Mutating a nanobody against a Chloroflexota RNA-binding protein

The surface this nanobody covers is made mostly of beta strands, with neighboring loops at its edges, and it mixes hydrophobic side chains with polar and charged ones. It belongs to an RNA-binding protein from Chloroflexota, and the sequence used may be just one domain.

Target: MVAKEGKMCLAKVYLSTNGQRELLVEEVTSLKIEGKMLHLRTLFGEQKEIAAAVREVDFQNSTITLDKLG

Starting nanobody: QVQLQESGGGLVQPGGSLRLSCAASGDGFDTYPVGWYRQAPGHQRELVAVKVSEDLTAYTESVKGRFTISRDNARKMVYLQMNSLKPEDTAVYYCNASNDLFGEGEPGEGTYWGQGTQVTVSS

This is the structural model for those sequences.
């Protein structure tokens, strides 16, 4: 819903495992890609790290789908 | 770091095509997702296309099927092929390299912008 200064606003990030998607975290404001590690930050300042690849980005709906590595 | 310079903008008629180029210099370009953004007068800068990896490219809905982003790491170039141009595509186009999918990220490291190139689509 909320858009900020040219960023994808408050994204929902899903984890895809074996063809199923589950909501991993919402209200994400930053997703940094460093090698095989993703660093997510939420609106509330929480940070999460996950070994995953980005499978899909939907800028219209502010959703991101990840594939877990390993 | 990374320094970016766009070229290839110009005046073109509706239905026409342009190819934008973005020359990169500095260390680390090969590891960054790359993208193109645009800004029309009176509007905020908006995403046009991002190439996250060799296998993942995303476009804003209004340009799907008409624009293609590509990169050439050997020559340190990013391109935007724009076909079937419309007056609403008129804007300054900016090249971007960033490790944050949400665009600008925090000021400082990890996000870099070019100075922009003007595209005008008009009869």
């Amino acid at each position: 819903m909320v858009a900020k200064e040219g960023k994808m606003c408050l994204a929902k990030v899903y984890l895809s495992t074996n063809g199923q998607r589950e909501l991993l975290v919402e209200e994400v404001t930053s997703l940094k890609i460093e090698g095989k590690m993703l660093h997510l930050r939420t609106l509330f300042g929480e940070q999460k790290e996950i070994a995953a690849a980005v499978r899909e980005v939907d800028f219209q709906n502010s959703t991101i789908t990840l594939d877990k590595l390993g | 770091q990374v320094q970016l310079q766009e070229s290839g903008g110009g005046l073109v008629q509706p239905g026409g095509s342009l190819r934008l180029s973005c020359a990169a210099s500095g260390d680390g370009f090969d590891t960054y997702p790359v993208g193109w953004y645009r800004q029309a007068p009176g509007h905020q800068r908006e995403l046009v296309a991002v190439k996250v990896s060799e296998d993942l490219t995303a476009y804003t809905e209004s340009v799907k099927g008409r624009f293609t982003i590509s990169r050439d790491n050997a020559r340190k170039m990013v391109y935007l092929q724009m076909n079937s141009l419309k007056p609403e595509d008129t804007a300054v186009y900016y090249c971007n390299a960033s490790n944050d999918l949400f665009g600008e990220g925090e000021p400082g490291e990890g996000t870099y912008w070019g100075q922009g190139t003007q595209v005008t689509v008009s009869s």

Residues are numbered sequentially along each chain, without an antibody numbering scheme. At the start, residues 99 to 102 of the nanobody's CDR3 loop run along the target's strand around Leu31, while CDR2 and framework Leu47 cover target Val54, Arg55 and Phe59.

All structures and changes in binding described here are computed, and none is measured. Each round mutates the working design, the best nanobody so far, and is compared with it.

What does Asp100Tyr + Phe102Ser do? In CDR3, Asp100 hydrogen-bonds to target Ser30 and the Leu31 backbone and lies against Lys32. Phe102 touches target Met8, Ala11, Val28 through Leu31, and Ile64.

Result: The pair is predicted to weaken binding and is dropped. The model cannot place the variant reliably. Losing either the hydrogen bonds or the large hydrophobic side chain could be responsible.

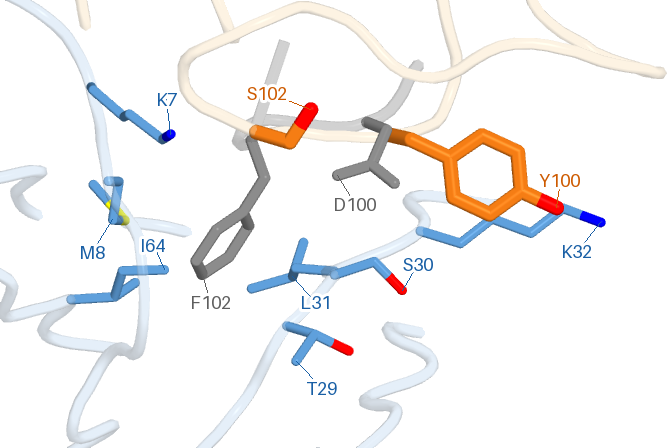
Asp100Tyr + Phe102Ser near target Met8, Ser30, Leu31 and Lys32, with old side chains gray, new ones orange and target residues blue. These views use one predicted model apiece and draw its polar contacts as dashes; the text goes by what most predictions agree on, which may be fewer bonds.

How does Leu101Phe fare? This CDR3 leucine makes a backbone hydrogen bond with target Leu31 and nestles against Leu31, Ile33 and Val54.

Result: It is inferior by the score, so leucine stays. No dependable binding arrangement emerges. Both residues are hydrophobic, which suggests that the ring's size or shape is the trouble.

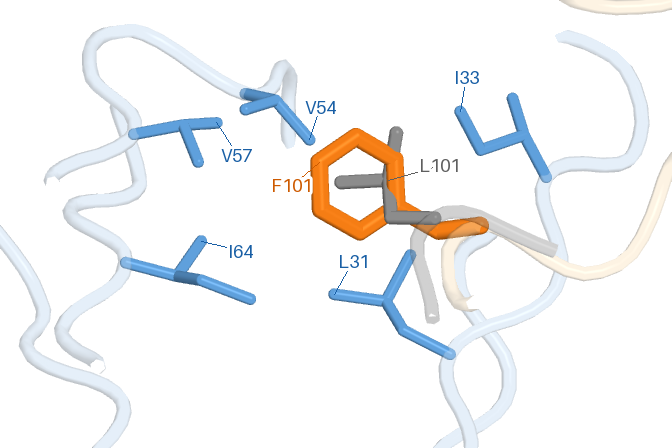
Leu101Phe beside target Leu31, Ile33 and Val54.

What follows from Ala58Tyr, where a small CDR2 side chain rests against target Phe59?

Result: The mutation is predicted to be neutral and is not kept. Tyrosine also touches Phe59, so there seems to be room for a ring but no reward for it.

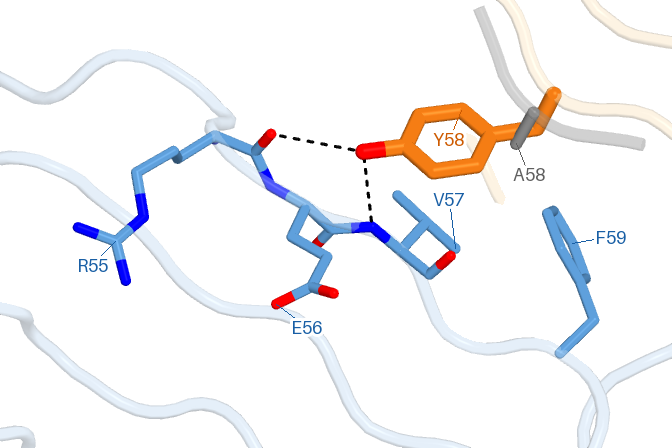
Ala58Tyr near target Val57 and Phe59.

What about Gly103Ala, at a CDR3 position with no lasting target contact?

Result: This is a predicted gain, and Ala103 enters the working design. Alanine makes no steady contact either, so contacts do not explain it. Being less flexible than glycine, it may steady the loop next to Phe102.

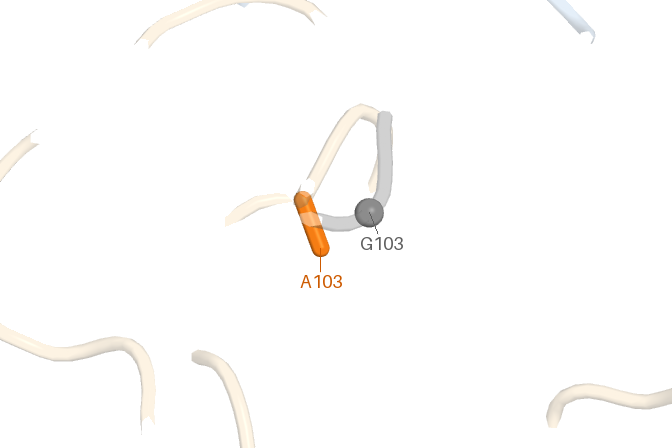
Gly103Ala, with no target residue close enough to draw.

What happens with Asn99Thr? The backbone of this CDR3 asparagine hydrogen-bonds to that of target Ile33.

Result: The variant is less likely to bind, by the model, and is discarded. Its position on the target is uncertain. Threonine could in principle make the same backbone bond, but its branching close to the main chain may disturb the loop.

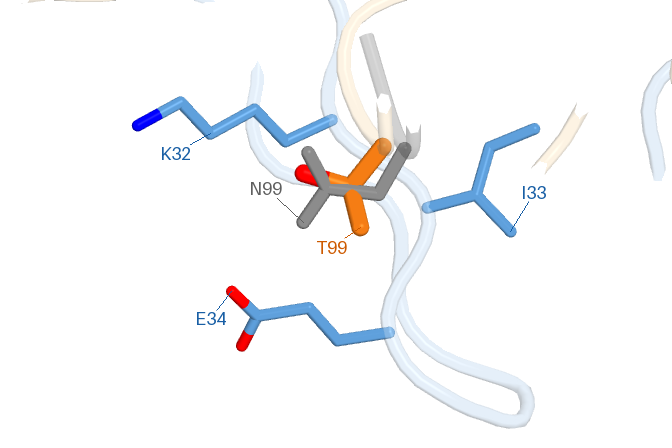
Asn99Thr beside target Lys32, Ile33 and Glu34.

How does Asn99Asp + Asp100Phe compare? Asn99 bonds to the target's Ile33 backbone, and Asp100 to its Ser30 and Leu31.

Result: A large predicted loss rules the pair out, and no trustworthy complex is modelled. Phenylalanine cannot reproduce aspartate's side-chain hydrogen bonds, a plausible cause, though this round cannot separate the mutations.

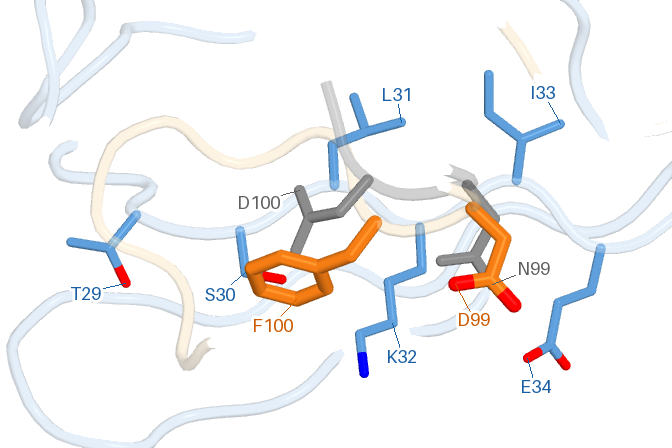
Asn99Asp + Asp100Phe overlaid on the earlier design's pose, near target Ser30, Leu31, Lys32 and Ile33.

What is the effect of Ala58Val + Leu101Tyr? Ala58 meets target Phe59, while Leu101 sits against target Leu31, Ile33 and Val54.

Result: The combination is far inferior by the score and is set aside, with no reliable placement. The earlier single mutations make a ring at 101 the likelier culprit, but Val58 is not tested alone.

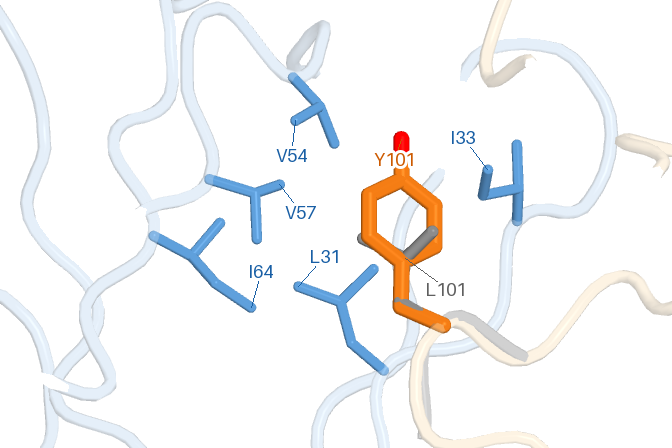
Leu101Tyr, one of the two mutations, near target Leu31, Ile33 and Val54.

What does Asp100Leu do, replacing the side chain that bonds to target Ser30 and lies beside Lys32?

Result: It is predicted to be strongly deleterious, and aspartate stays. The model finds no convincing fit. Leucine is similar in size but has neither charge nor side-chain hydrogen bonding, so polar chemistry probably matters here, consistent with the pairs containing Tyr100 and Phe100.

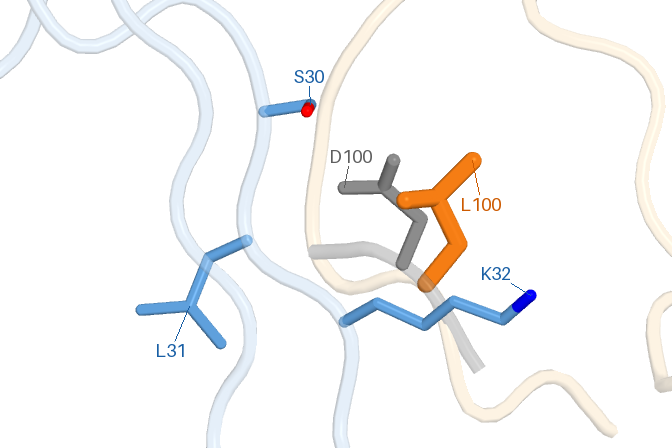
Asp100Leu against target Ser30, Leu31 and Lys32.

How does Phe102Met fare in the patch around target Met8, Ala11, Val28 and Ile64?

Result: It is level by the score and is not adopted. Methionine gives up target Val28 and Ile64, reaches Leu10 and keeps the other contacts, while nanobody Asp100 now also leans on target Leu31. A flexible hydrophobic chain can apparently stand in for the ring.

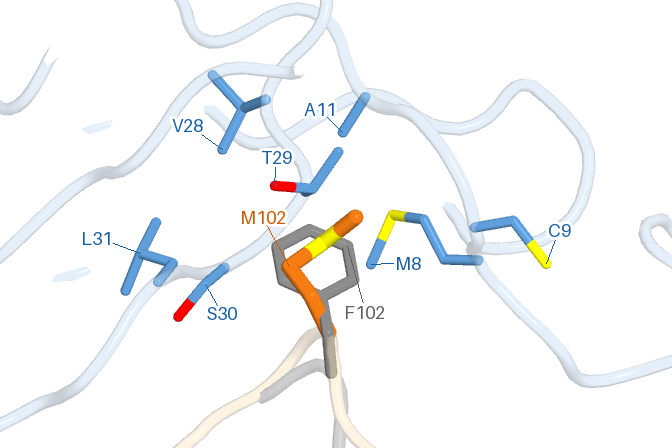
Phe102Met among target Met8, Ala11, Val28 and Leu31.

What does Leu101Phe do with Ala103 present? Leu101 still contacts target Leu31, Ile33 and Val54.

Result: It is predicted to weaken binding greatly and is rejected. Again the nanobody cannot be placed with confidence, reinforcing the inference that this site does not accommodate a ring.

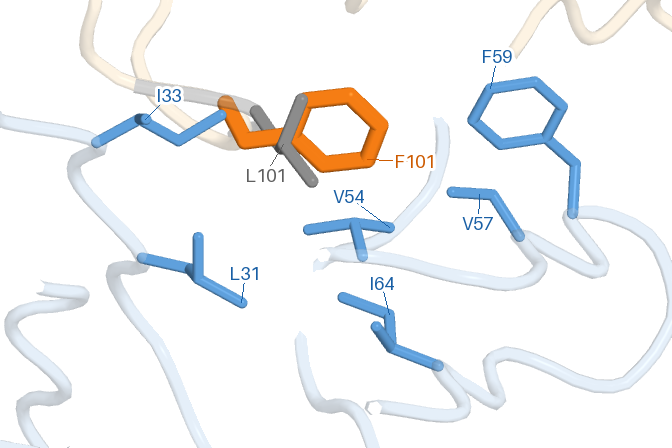
Leu101Phe near target Leu31, Ile33, Val54 and Val57.

What comes of Pro33Ile in CDR1, where the proline only grazes the target's Ile33?

Result: It is predicted to strengthen binding and joins the working design. The two isoleucines now pack together. Nanobody Asp100 gains a salt bridge to target Lys32, and Leu101 trades target Val54 for Val57 and Ile64. The added hydrophobic contact may help, as may this resettling of CDR3.

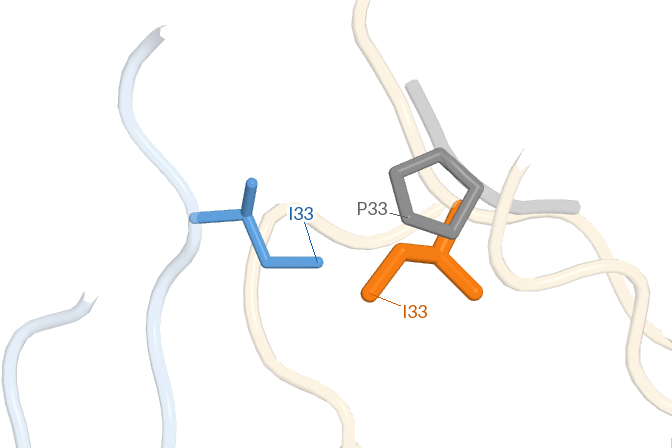
Pro33Ile in the nanobody, facing target Ile33.

How does Phe102Ile compare, given the ring's contacts with target Met8, Ala11, Val28 through Leu31, and Ile64?

Result: Predicted binding is about unchanged, so phenylalanine stays. Isoleucine keeps those contacts as the nanobody shifts. Ile102 and Asp100 gain backbone hydrogen bonds involving target Lys7, and Leu101 regains target Val54, but nanobody Glu104 loses its salt bridge to Lys7. These changes may offset one another.

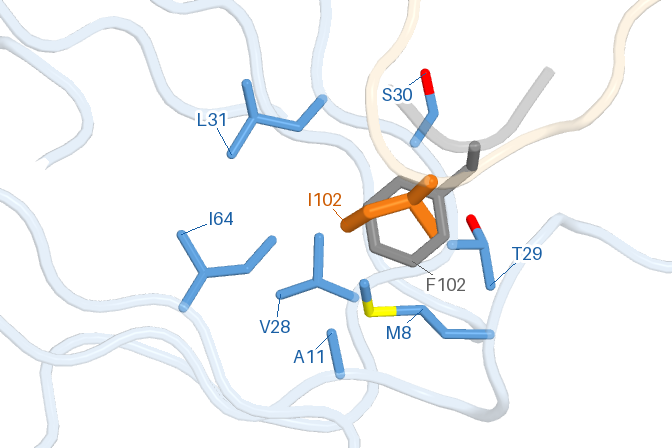
Phe102Ile among target Met8, Ala11, Val28 and Ile64.

What about Asn99Asp + Phe102Ile, altering both the backbone partner of target Ile33 and the ring beside target Met8 and Ile64?

Result: The pair is predicted to be neutral and is not kept. The nanobody shifts, with Ile102 covering the same patch. Asp99 loses the backbone bond and forms a salt bridge to target Lys32, while Asp100 loses its own. The contact between the two Ile33 residues and the Glu104 bridge to target Lys7 also go. The aspartates seem to swap roles without net benefit.

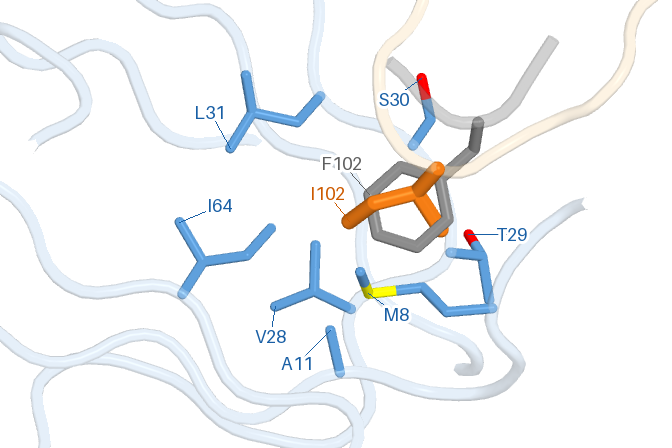
Phe102Ile, one of the two mutations, near target Met8, Val28 and Ile64.

What does Asp30Gly change, at a CDR1 position without a steady target contact?

Result: The variant is about as likely to bind, by the model, and is left behind. Glycine makes no steady contact either, though nanobody Asp100 adds one with target Leu31. The side chain at 30 appears to contribute little.

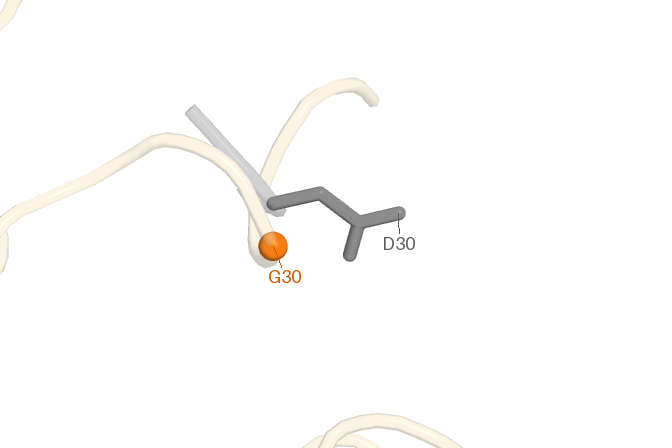
Asp30Gly, with no target residue near enough to show.

How does Leu56Val + Glu109Pro fare? In CDR2, Leu56 touches target Val54, Arg55 and Glu56, while Glu109 in CDR3 just brushes target Lys32.

Result: The pair is superior by the score, and both mutations are carried forward. Val56 keeps Val54 and Arg55 but lets go of Glu56, and Pro109 has no steady contact. Nanobody Ala58 gains target Val57 and Asp100 gains target Leu31, while Glu104 loses its bridge to target Lys7. A smaller side chain may let CDR2 sit closer, or proline may stiffen CDR3; neither mutation can be credited alone.

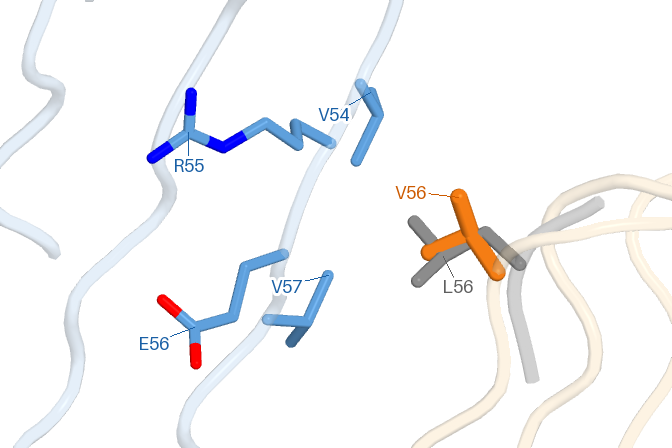
Leu56Val, one of the two mutations, beside target Val54, Arg55, Glu56 and Val57.

What follows from Asn99Asp + Gly105Asp? Asn99 makes its backbone bond with target Ile33, and Gly105 in CDR3 has no regular target contact.

Result: There is no clear predicted gain or loss, and the working design stands. Asp99 exchanges that bond for contact with target Lys32, Asp100 loses its salt bridge to Lys32, and Asp105 finds no steady partner. Extra negative charge appears to add nothing.

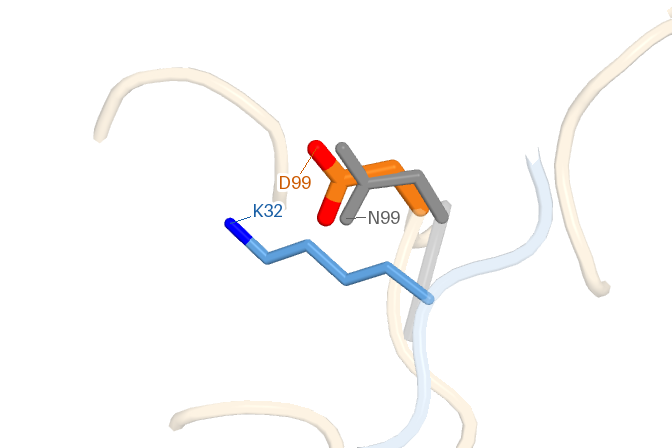
Asn99Asp, one of the two mutations, beside target Lys32.

What does Phe102Tyr do to a ring surrounded by target Met8, Cys9, Ala11, Val28 through Leu31, and Ile64?

Result: It is predicted to be strongly deleterious and is dropped, with no reliable complex to inspect. Since methionine and isoleucine are tolerated, the added hydroxyl probably crowds this largely hydrophobic pocket or is buried without a hydrogen-bond partner.

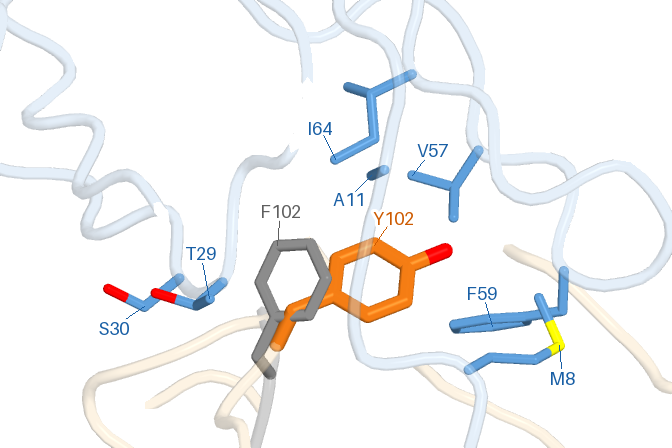
Phe102Tyr near target Met8, Ala11, Ser30 and Ile64.

What happens with Leu101Asp? The leucine bonds to the backbone of target Leu31 and now lies against Leu31, Val57 and Ile64.

Result: The variant is much less likely to bind, by the model, and leucine is retained. No secure placement is found. Burying a charge among these hydrophobic residues would be costly, so the site seems selective for chemistry as well as shape.

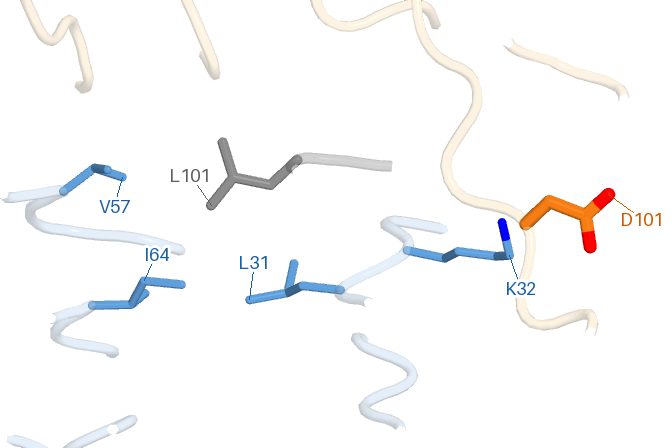
Leu101Asp overlaid on the earlier design's pose, near target Leu31, Val57 and Ile64.

The best design overall carries Pro33Ile + Leu56Val + Gly103Ala + Glu109Pro. It is far superior to the start by the score, although its predicted interface is only moderately confident.

Final nanobody: QVQLQESGGGLVQPGGSLRLSCAASGDGFDTYIVGWYRQAPGHQRELVAVKVSEDVTAYTESVKGRFTISRDNARKMVYLQMNSLKPEDTAVYYCNASNDLFAEGEPGPGTYWGQGTQVTVSS

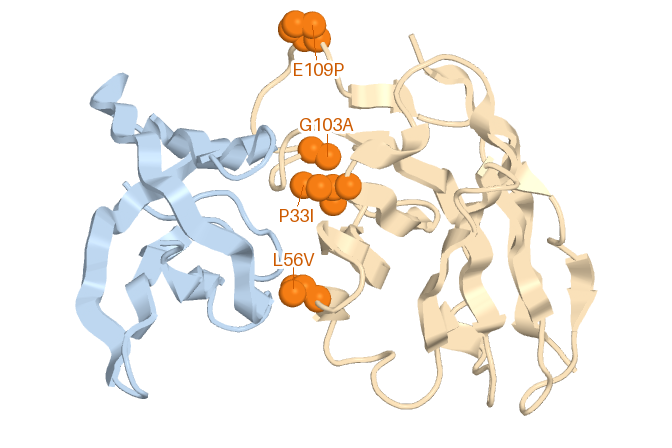
The whole final complex, with the target pale blue, the nanobody pale orange and side chains that differ from the start as orange spheres.

So what does this target want from a binder? The predictions favor a CDR3 that pairs with the backbone of target Leu31 and Ile33 through positions 99 to 102. Asparagine suits 99, with aspartate tolerated in some combinations. Position 100 favors aspartate, bonding to target Ser30 and Lys32. Position 101 favors leucine against target Leu31, Val57 and Ile64, and 102 needs a sizeable nonpolar side chain, whether phenylalanine, methionine or isoleucine.

Around that core, the predictions favor nanobody Ile33 against target Ile33, Ala103 in the loop, and Val56 together with Pro109. Nanobody Leu47, Val50 and Ala58 cover target Phe59, and Val52 meets target Val54. Glu106 forms a salt bridge with target Arg41, though its value is untested. The substitutions the predictions advise against are threonine at 99, hydrophobic or aromatic residues at 100, rings or a negative charge at 101, and tyrosine at 102.